Designing a nanobody against a LuxR family regulator

A protein surface that mixes greasy and charged side chains poses an awkward chemical problem. Covering its hydrocarbon is favorable, but doing so can also strip water from nearby charges, which then need new partners. The site in this design run, on a LuxR family transcriptional regulator from Nocardiaceae, was such a surface, with valine, isoleucine and leucine lying among acidic and basic residues.

The target sequence was: MTTTTRRRPDQDGSATVRTDGHTDSTTYQRPSLTVREIEVLISWFRCDSKPAVAASMFLSLGTVNTHLTRIRQKYAAVGRPAPTKASLVARALQDGLIDIDEL

The starting binder was a nanobody (VHH) with this sequence: QVQLQESGGGLVQAGGSLRLSCTASGRTSSIKYMGWFRQAPGKDREFVAAIIWRVGSTDNAGSVKGRFTISRDNAKNTVYLQMNSLKPEDTAVYYCAAKDDIPGNSVDQYTYWGQGTQVTVSS

A model of the two together, with the target as the first chain:
């Protein structure tokens, strides 16, 4: 498909940071993740189970699942689906949410 | 270590605006999350707003209902809190805080703290 990835105007960090003459040949369209979604995502990478995420964040298991579903939906909406934990890790690395040394 | 220095506090009339600044120095590359807390006399320190440094995602406490905006300037290692439509109940000492790990808004999750800046909103 020739449809170009579009910068999300409401994602102030992704579009603004990349316009100062620092051209990146691989620019990923970032989903509009909330702070809470990012917190859940990073906790998910560090835990062996969703109940462990829930315990560490003082959330219900249902709430953890809801956030992870929304995160995956948002990635799919920008053409970067992430159906597995491994693909979510890859997306987070691409977007600079984590560094490889942090895993 | 990381040092945080707030500025921009002061006295302002209700309905007015202030902009607080917080500049980070030291080992700032470890900072992942910066935010603002406030403490009114006789009350616990409460979350106001935060920003995830790398991506710019923000969170605000419900009590500041679109009146306060947190933003950042990565080149200056600085976060700002733009406070509009100020009310007497916004009177507090405002603290800048930072974390080098996963975001959260509980006071005990923040590793670095500034000394605080007084904001006073007169009727």
């Amino acid at each position: 498909m020739t449809t170009t990835t579009r910068r999300r105007p409401d994602q102030d960090g992704s579009a603004t940071v990349r316009t100062d003459g620092h051209t990146d040949s691989t620019t990923y369209q970032r989903p509009s993740l909330t702070v809470r979604e990012i917190e859940v995502l990073i906790s998910w990478f560090r835990c062996d189970s969703k109940p462990a995420v829930a315990a560490s964040m003082f959330l219900s298991l249902g709430t953890v699942n809801t956030h992870l579903t929304r995160i995956r939906q948002k990635y799919a909406a920008v053409g970067r689906p992430a159906p597995t934990k491994a693909s979510l890790v890859a997306r987070a690395l691409q977007d600079g949410l984590i560094d490889i040394d942090e895993l | 270590q990381v040092q945080l220095q707030e500025s921009g506090g002061g006295l302002v009339q209700a309905g007015g605006s202030l902009r607080l600044s917080c500049t980070a120095s030291g080992r700032t590359s470890s900072i992942k999350y910066m935010g603002w807390f406030r403490q009114a006399p006789g009350k616990d320190r409460e979350f106001v707003a935060a920003i995830i440094w790398r991506v710019g995602s923000t969170d605000n406490a419900g009590s500041v209902k679109g009146r306060f905006t947190i933003s950042r300037d990565n080149a200056k290692n600085t976060v700002y809190l733009q406070m509009n439509s100020l009310k007497p109940e916004d009177t507090a000492v405002y603290y800048c805080a930072a974390k080098d790990d996963i975001p959260g808004n509980s006071v005990d999750q923040y590793t670095y703290w500034g000394q605080g800046t007084q904001v006073t909103v007169s009727s």

None of these binders was made or tested, and all structures and binding effects were computed. Residues are numbered sequentially along each chain, without an antibody numbering scheme.

In the starting model, all three binding loops of the nanobody reached the target. In CDR1, Lys32 paired with target Glu102 and Tyr33 lay against target Val35. CDR2 met target Val35, Ile38 and Leu97, and its Arg54 paired with target Asp99. CDR3 ran along target Glu39, Ile42 and Arg46. Each variant was built on the best design so far, the incumbent, and compared with it.

The first variant was I52V/S57G/D101Y, and the predicted change in binding was a decrease. In CDR2, Ile52 had rested on target Val35 and Ile38, and Ser57 had hydrogen-bonded to the backbone of target Leu33. In CDR3, Asp101 had formed a salt bridge with target Arg46. The variant could not be placed reliably on the target. Lost hydrocarbon, a lost hydroxyl or a lost charge could each have contributed.

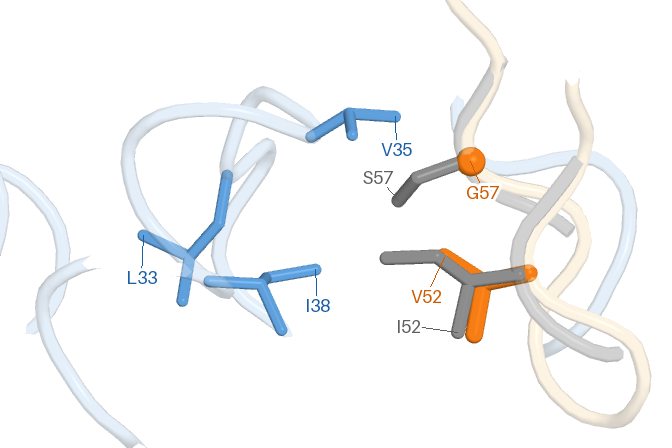
I52V and S57G laid onto the earlier pose near target Leu33, Val35 and Ile38, with old side chains gray, new ones orange and target residues blue. Dashes in these pictures mark polar contacts in a single prediction; the text follows the consensus of the predictions, so the two can differ.

G104F was predicted to weaken affinity for the target. Gly104 in CDR3 had hydrogen-bonded through its backbone to target Glu39, and with phenylalanine there, no dependable binding geometry emerged. Glycine lets a backbone approach closely and bend unusually, and a bulky ring may have prevented either.

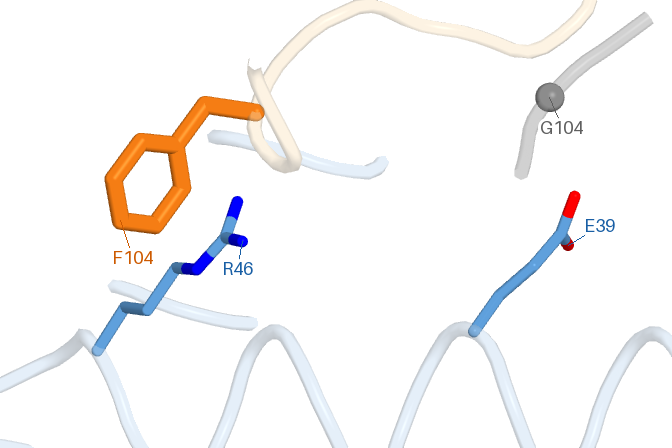
G104F laid onto the earlier pose, with target Glu39 and Arg46.

The computed effect of S57V on binding was strongly positive. This CDR2 position gave up its hydrogen bond to target Leu33 and instead nestled against target Thr34, Val35 and Ile38, while binder Pro103 gained contact with Val35. Burying a branched hydrocarbon on this largely nonpolar patch was probably worth more than a hydrogen bond that water could also supply. This variant became the incumbent.

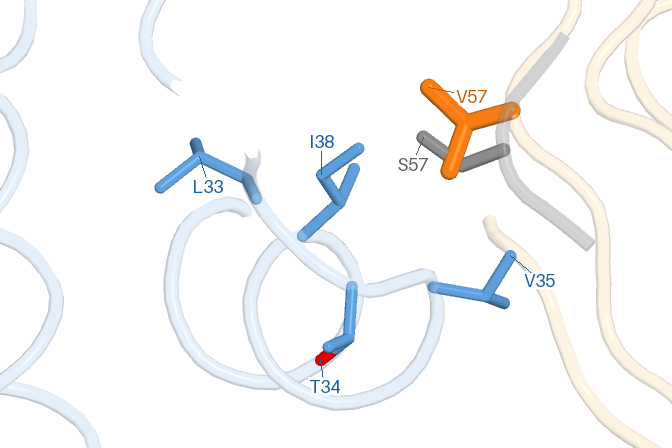
S57V beside target Leu33, Thr34, Val35 and Ile38.

For P103G, the modelled change in binding was a large decrease. Pro103 in CDR3 had leaned on target Val35, whereas glycine only grazed target Glu39, and the nanobody shifted. Proline provides both a nonpolar ring and a constrained backbone, so the loop probably lost shape as well as contact.

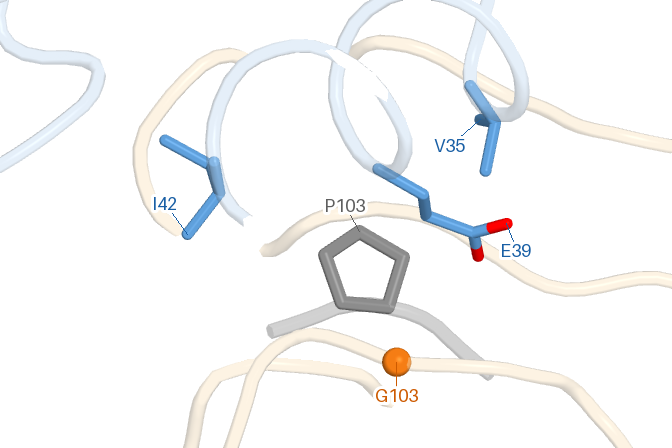
P103G with target Val35, Glu39 and Ile42.

V57T/I102L lowered the predicted affinity. Binder Thr57 still met target Val35 and Ile38 but lost Thr34. In CDR3, Leu102 reached target Glu39 and Arg46 in addition to Ile42, which isoleucine had already covered. Touching more residues was not enough. A hydroxyl on a greasy patch or a leucine crowding charged groups might have been responsible, but the two mutations were not separated.

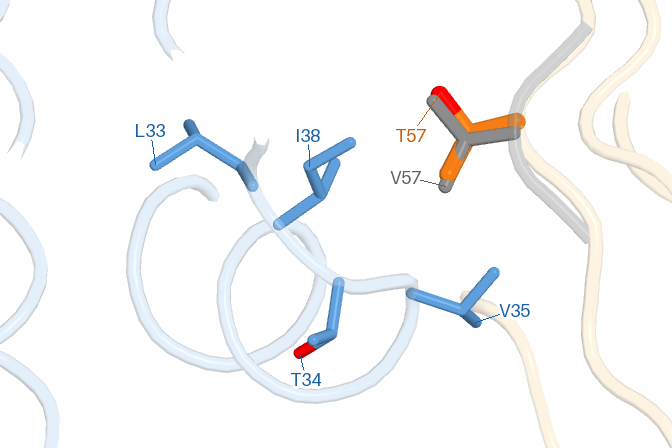
V57T with target Leu33, Thr34, Val35 and Ile38.

The predicted effect of T58W/N105G/V107R on binding was strongly negative. Trp58 in CDR2 only brushed target Val35, as threonine had. In CDR3, where neither old residue had a steady partner, Gly105 made a backbone hydrogen bond with target Ser56 and Arg107 skimmed target Arg36. The nanobody moved, bringing its Tyr33 and Lys99 to target Glu39, but its Val57 and Pro103 came off target Val35 and its Arg54 no longer lay against target Gly96. The new contacts apparently did not repay those losses.

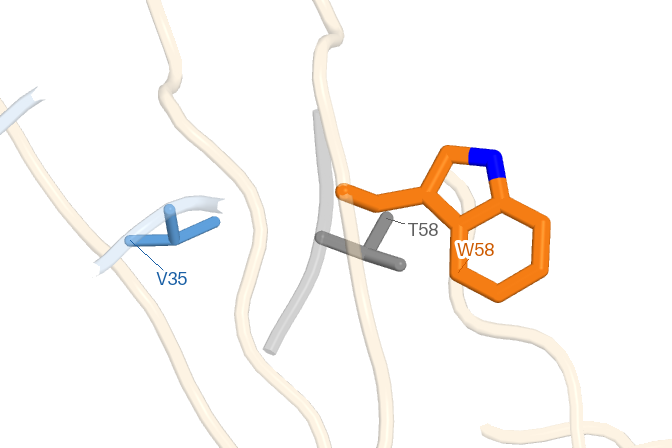
T58W next to target Val35.

G104Y brought a large decrease in computed binding. Binder Gly104 had only light contact with target Glu39 in this incumbent, yet tyrosine left the complex without a convincing arrangement. As with phenylalanine, the likely problem was a lack of room or a backbone shape suited to glycine.

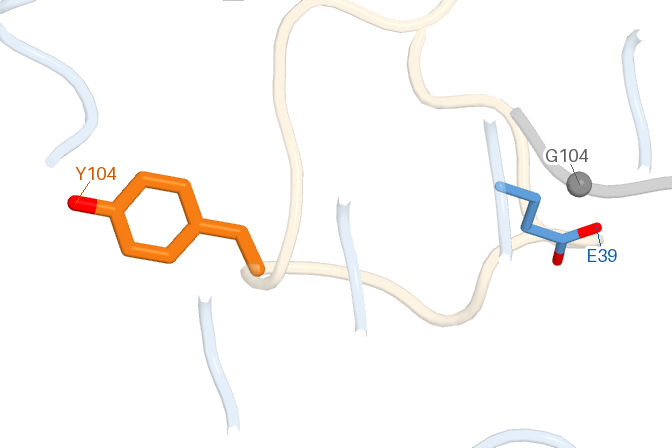
G104Y laid onto the earlier pose beside target Glu39.

R54Y/D101N was expected to weaken affinity greatly. Binder Arg54 had paired with target Asp99 and hydrogen-bonded to the backbone of target Gly96, while binder Asp101 had paired with target Arg46. Neutral replacements could form neither salt bridge, and the variant found no trustworthy placement. This suggested that charge pairing mattered, without showing which pair mattered more.

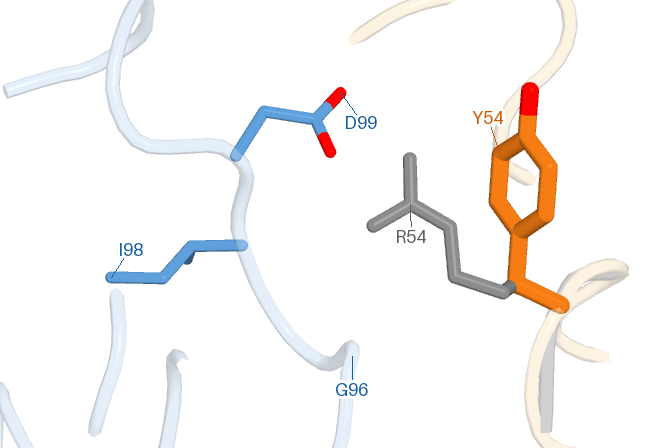
R54Y laid onto the earlier pose, with target Gly96, Ile98 and Asp99.

The modelled effect of P103I on binding was strongly negative. Where the binder's proline had touched target Val35, isoleucine settled against target Ile42, Ser43 and Arg46, and the nanobody changed position. Hydrocarbon alone was evidently no substitute, which again pointed to proline's hold on the loop backbone.

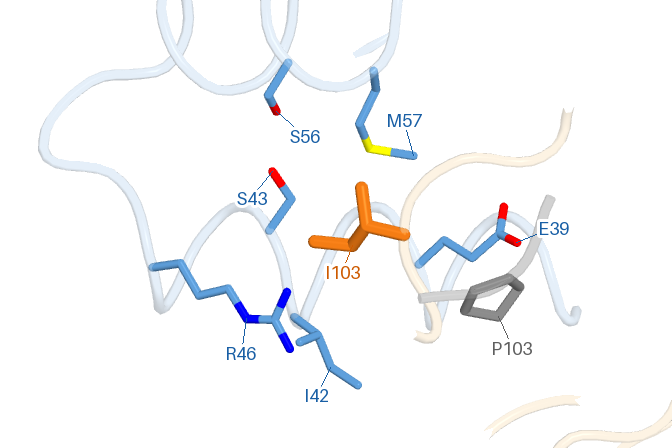
P103I with the old binder laid onto the new pose, near target Glu39, Ile42, Ser43 and Arg46.

With Y33S/D59S, predicted binding fell sharply. Tyr33 in CDR1 and Asp59 in CDR2 had both bordered target Val35, and the variant could not be positioned with confidence. The small serines probably left that valine poorly covered, although the share of each was unknown.

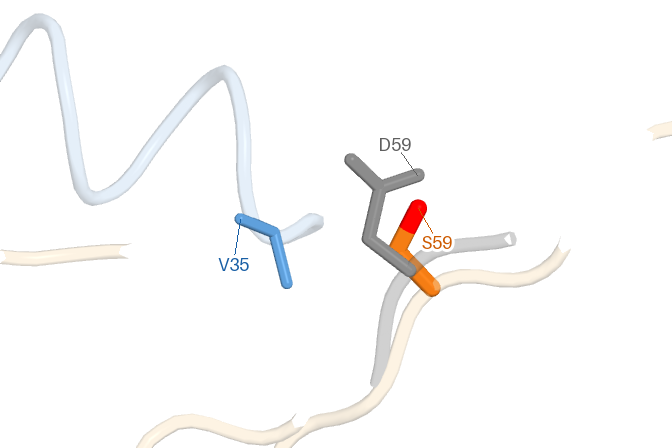
D59S beside target Val35.

Y33R/N105G/V107R was predicted to improve affinity. Binder Arg33 exchanged tyrosine's contact with target Val35 for a salt bridge to target Glu39. In CDR3, Gly105 just reached Glu39 and Arg107 had no steady partner, while Pro103 moved from target Val35 to Ile42 and Gly104 regained its backbone hydrogen bond to Glu39. The salt bridge was a plausible cause, since N105G/V107R had fared badly alongside T58W, but Y33R was never tried alone. All three mutations joined S57V in the incumbent.

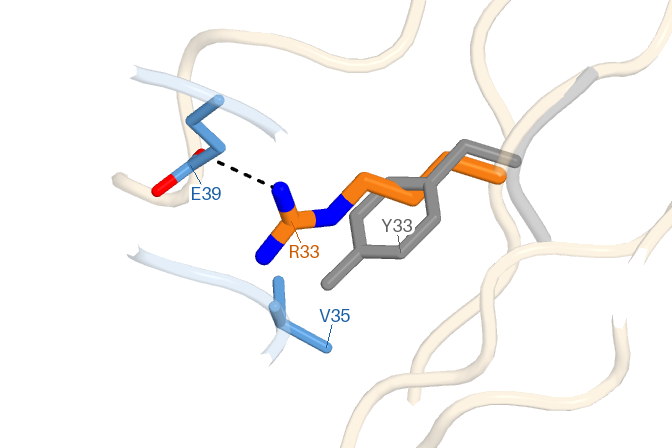
Y33R with target Val35 and Glu39.

The computed effect of V55T/D101E/P103K on binding was strongly negative. Val55 in CDR2 had covered target Leu97, binder Asp101 had paired with target Arg46, and binder Pro103 had rested on target Glu39 and Ile42. No reliable complex emerged. Losing proline had already proved costly, though a more polar residue at 55 or a longer acid at 101 could have added to the damage.

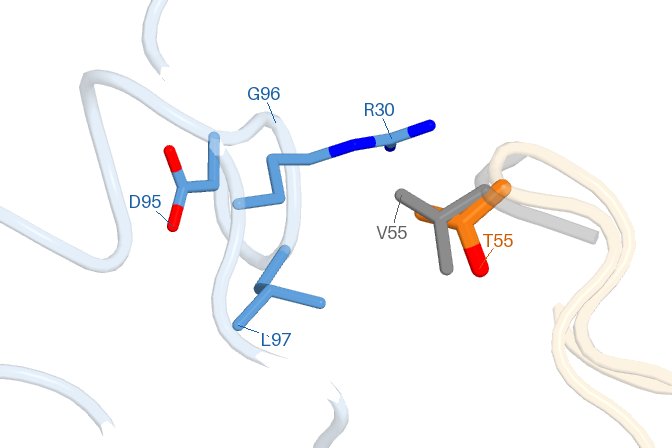
V55T laid onto the earlier pose, with target Arg30, Asp95, Gly96 and Leu97.

For V55K/T58G/G104A, the predicted change in binding was a large decrease. The mutations put a charge where binder Val55 had met target Leu97, removed a side chain that had grazed target Val35, and added a methyl group where binder Gly104 had bonded to target Glu39. The resulting placement was too uncertain to assign blame, but it fitted the earlier trouble with replacing that glycine.

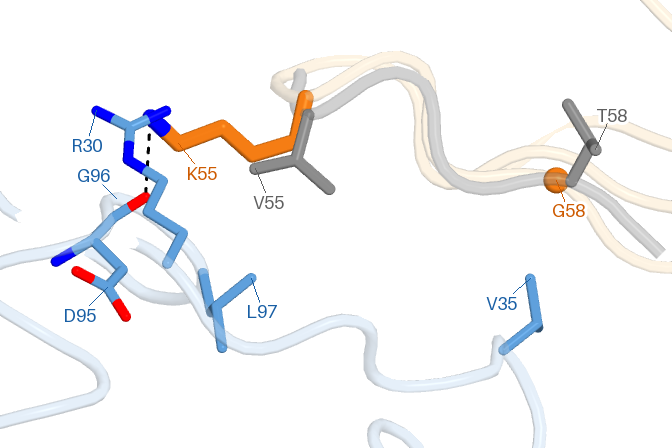
V55K and T58G with target Arg30, Val35, Asp95, Gly96 and Leu97.

S106H/Q109E improved the modelled affinity. Neither CDR3 position held a steady contact with the target before or after, so the contacts did not explain the gain. An indirect effect on loop shape or overall charge was possible. Both mutations were carried into the incumbent.

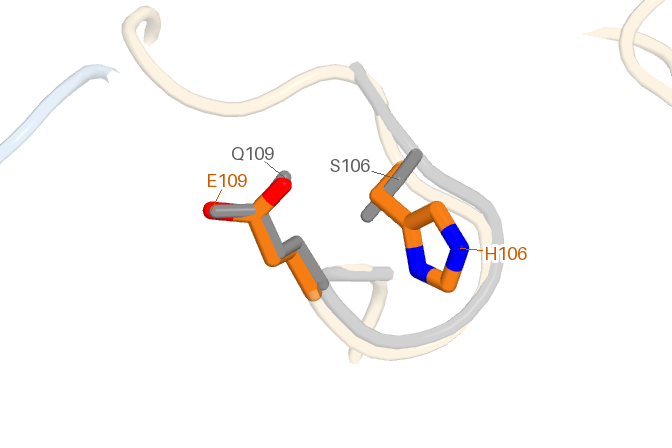
S106H and Q109E, with no target residue close enough to be drawn.

The expected effect of G105M on binding was strongly negative. Binder Gly105 had lightly touched target Glu39, whereas methionine lay against target Arg36. That added contact did not account for the loss, although a long side chain may have suited this stretch of CDR3 poorly.

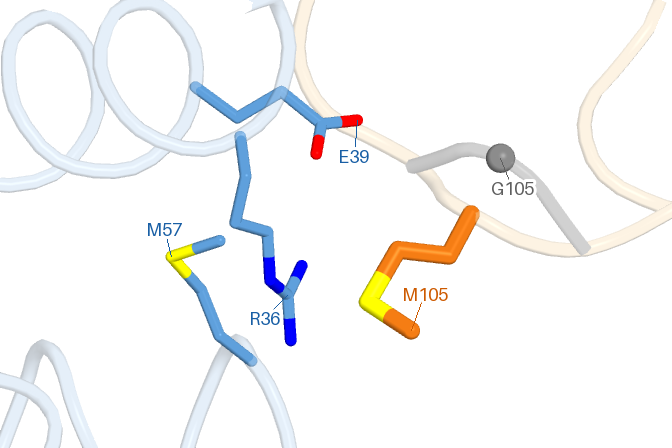
G105M with target Arg36, Glu39 and Met57.

R54K produced essentially no change in predicted binding. Like arginine, lysine at this CDR2 position lay against target Gly96 and formed a salt bridge with target Asp99. A positive charge on a long, flexible chain seemed to be sufficient. The incumbent kept Arg54.

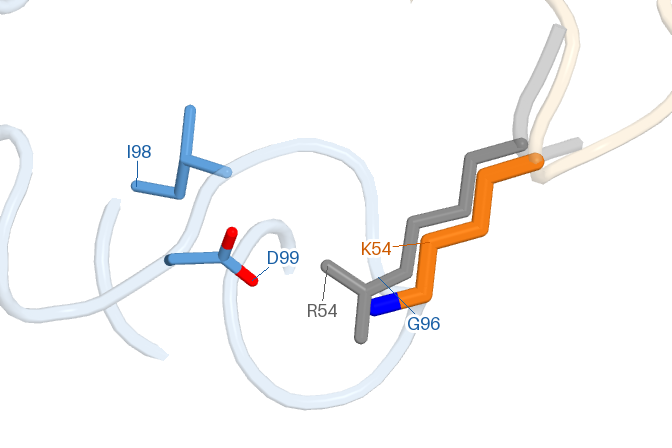
R54K with target Gly96, Ile98 and Asp99.

P103D was predicted to weaken affinity severely. Binder Asp103 gained a salt bridge to target Arg46 but gave up proline's contacts with target Glu39 and Ile42. Its neighbors suffered too, as Ile102 left target Ile42 and Gly104 lost its hydrogen bond to target Glu39. Together with the glycine and isoleucine results, this suggested that proline organized the surrounding loop.

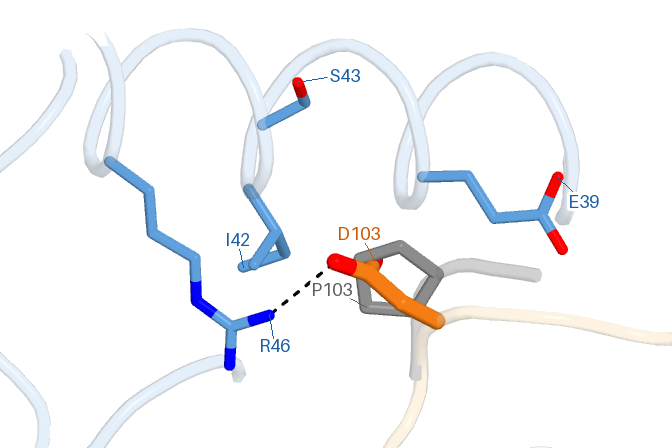
P103D with target Glu39, Ile42, Ser43 and Arg46.

The best design overall was Y33R/S57V/N105G/S106H/V107R/Q109E, which had a confidently modelled interface and far better predicted binding than the starting nanobody.

Its sequence was: QVQLQESGGGLVQAGGSLRLSCTASGRTSSIKRMGWFRQAPGKDREFVAAIIWRVGVTDNAGSVKGRFTISRDNAKNTVYLQMNSLKPEDTAVYYCAAKDDIPGGHRDEYTYWGQGTQVTVSS

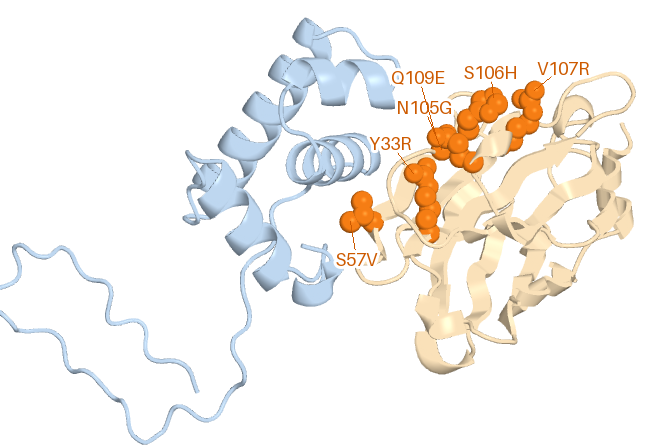
The final complex, with the target pale blue, the binder pale orange and side chains that differ from the start as orange spheres.

The predictions favored a binder that covered the target's nonpolar patches with aliphatic side chains. Ile52 and Val57 sat on target Val35 and Ile38, with binder Asp59 alongside, while Val55 met target Leu97 and Ile102 met target Ile42. Valine at 57 was the one gain traced to a single mutation. Around those contacts, the favored design matched charges: Lys32 to target Glu102, Arg33 to target Glu39, arginine or lysine at 54 to target Asp99, and Asp101 to target Arg46. Support for most of these positions came from modelled contacts or combined mutations, so their individual worth remained uncertain.

In CDR3, the predictions favored proline at 103 and glycine at 104 and 105. They argued against replacing that proline, putting aromatic rings at 104 or methionine at 105, and neutralizing 54 and 101 together. A new contact, even a salt bridge, was a poor trade when it disturbed the fit around target Val35, Glu39 and Ile42.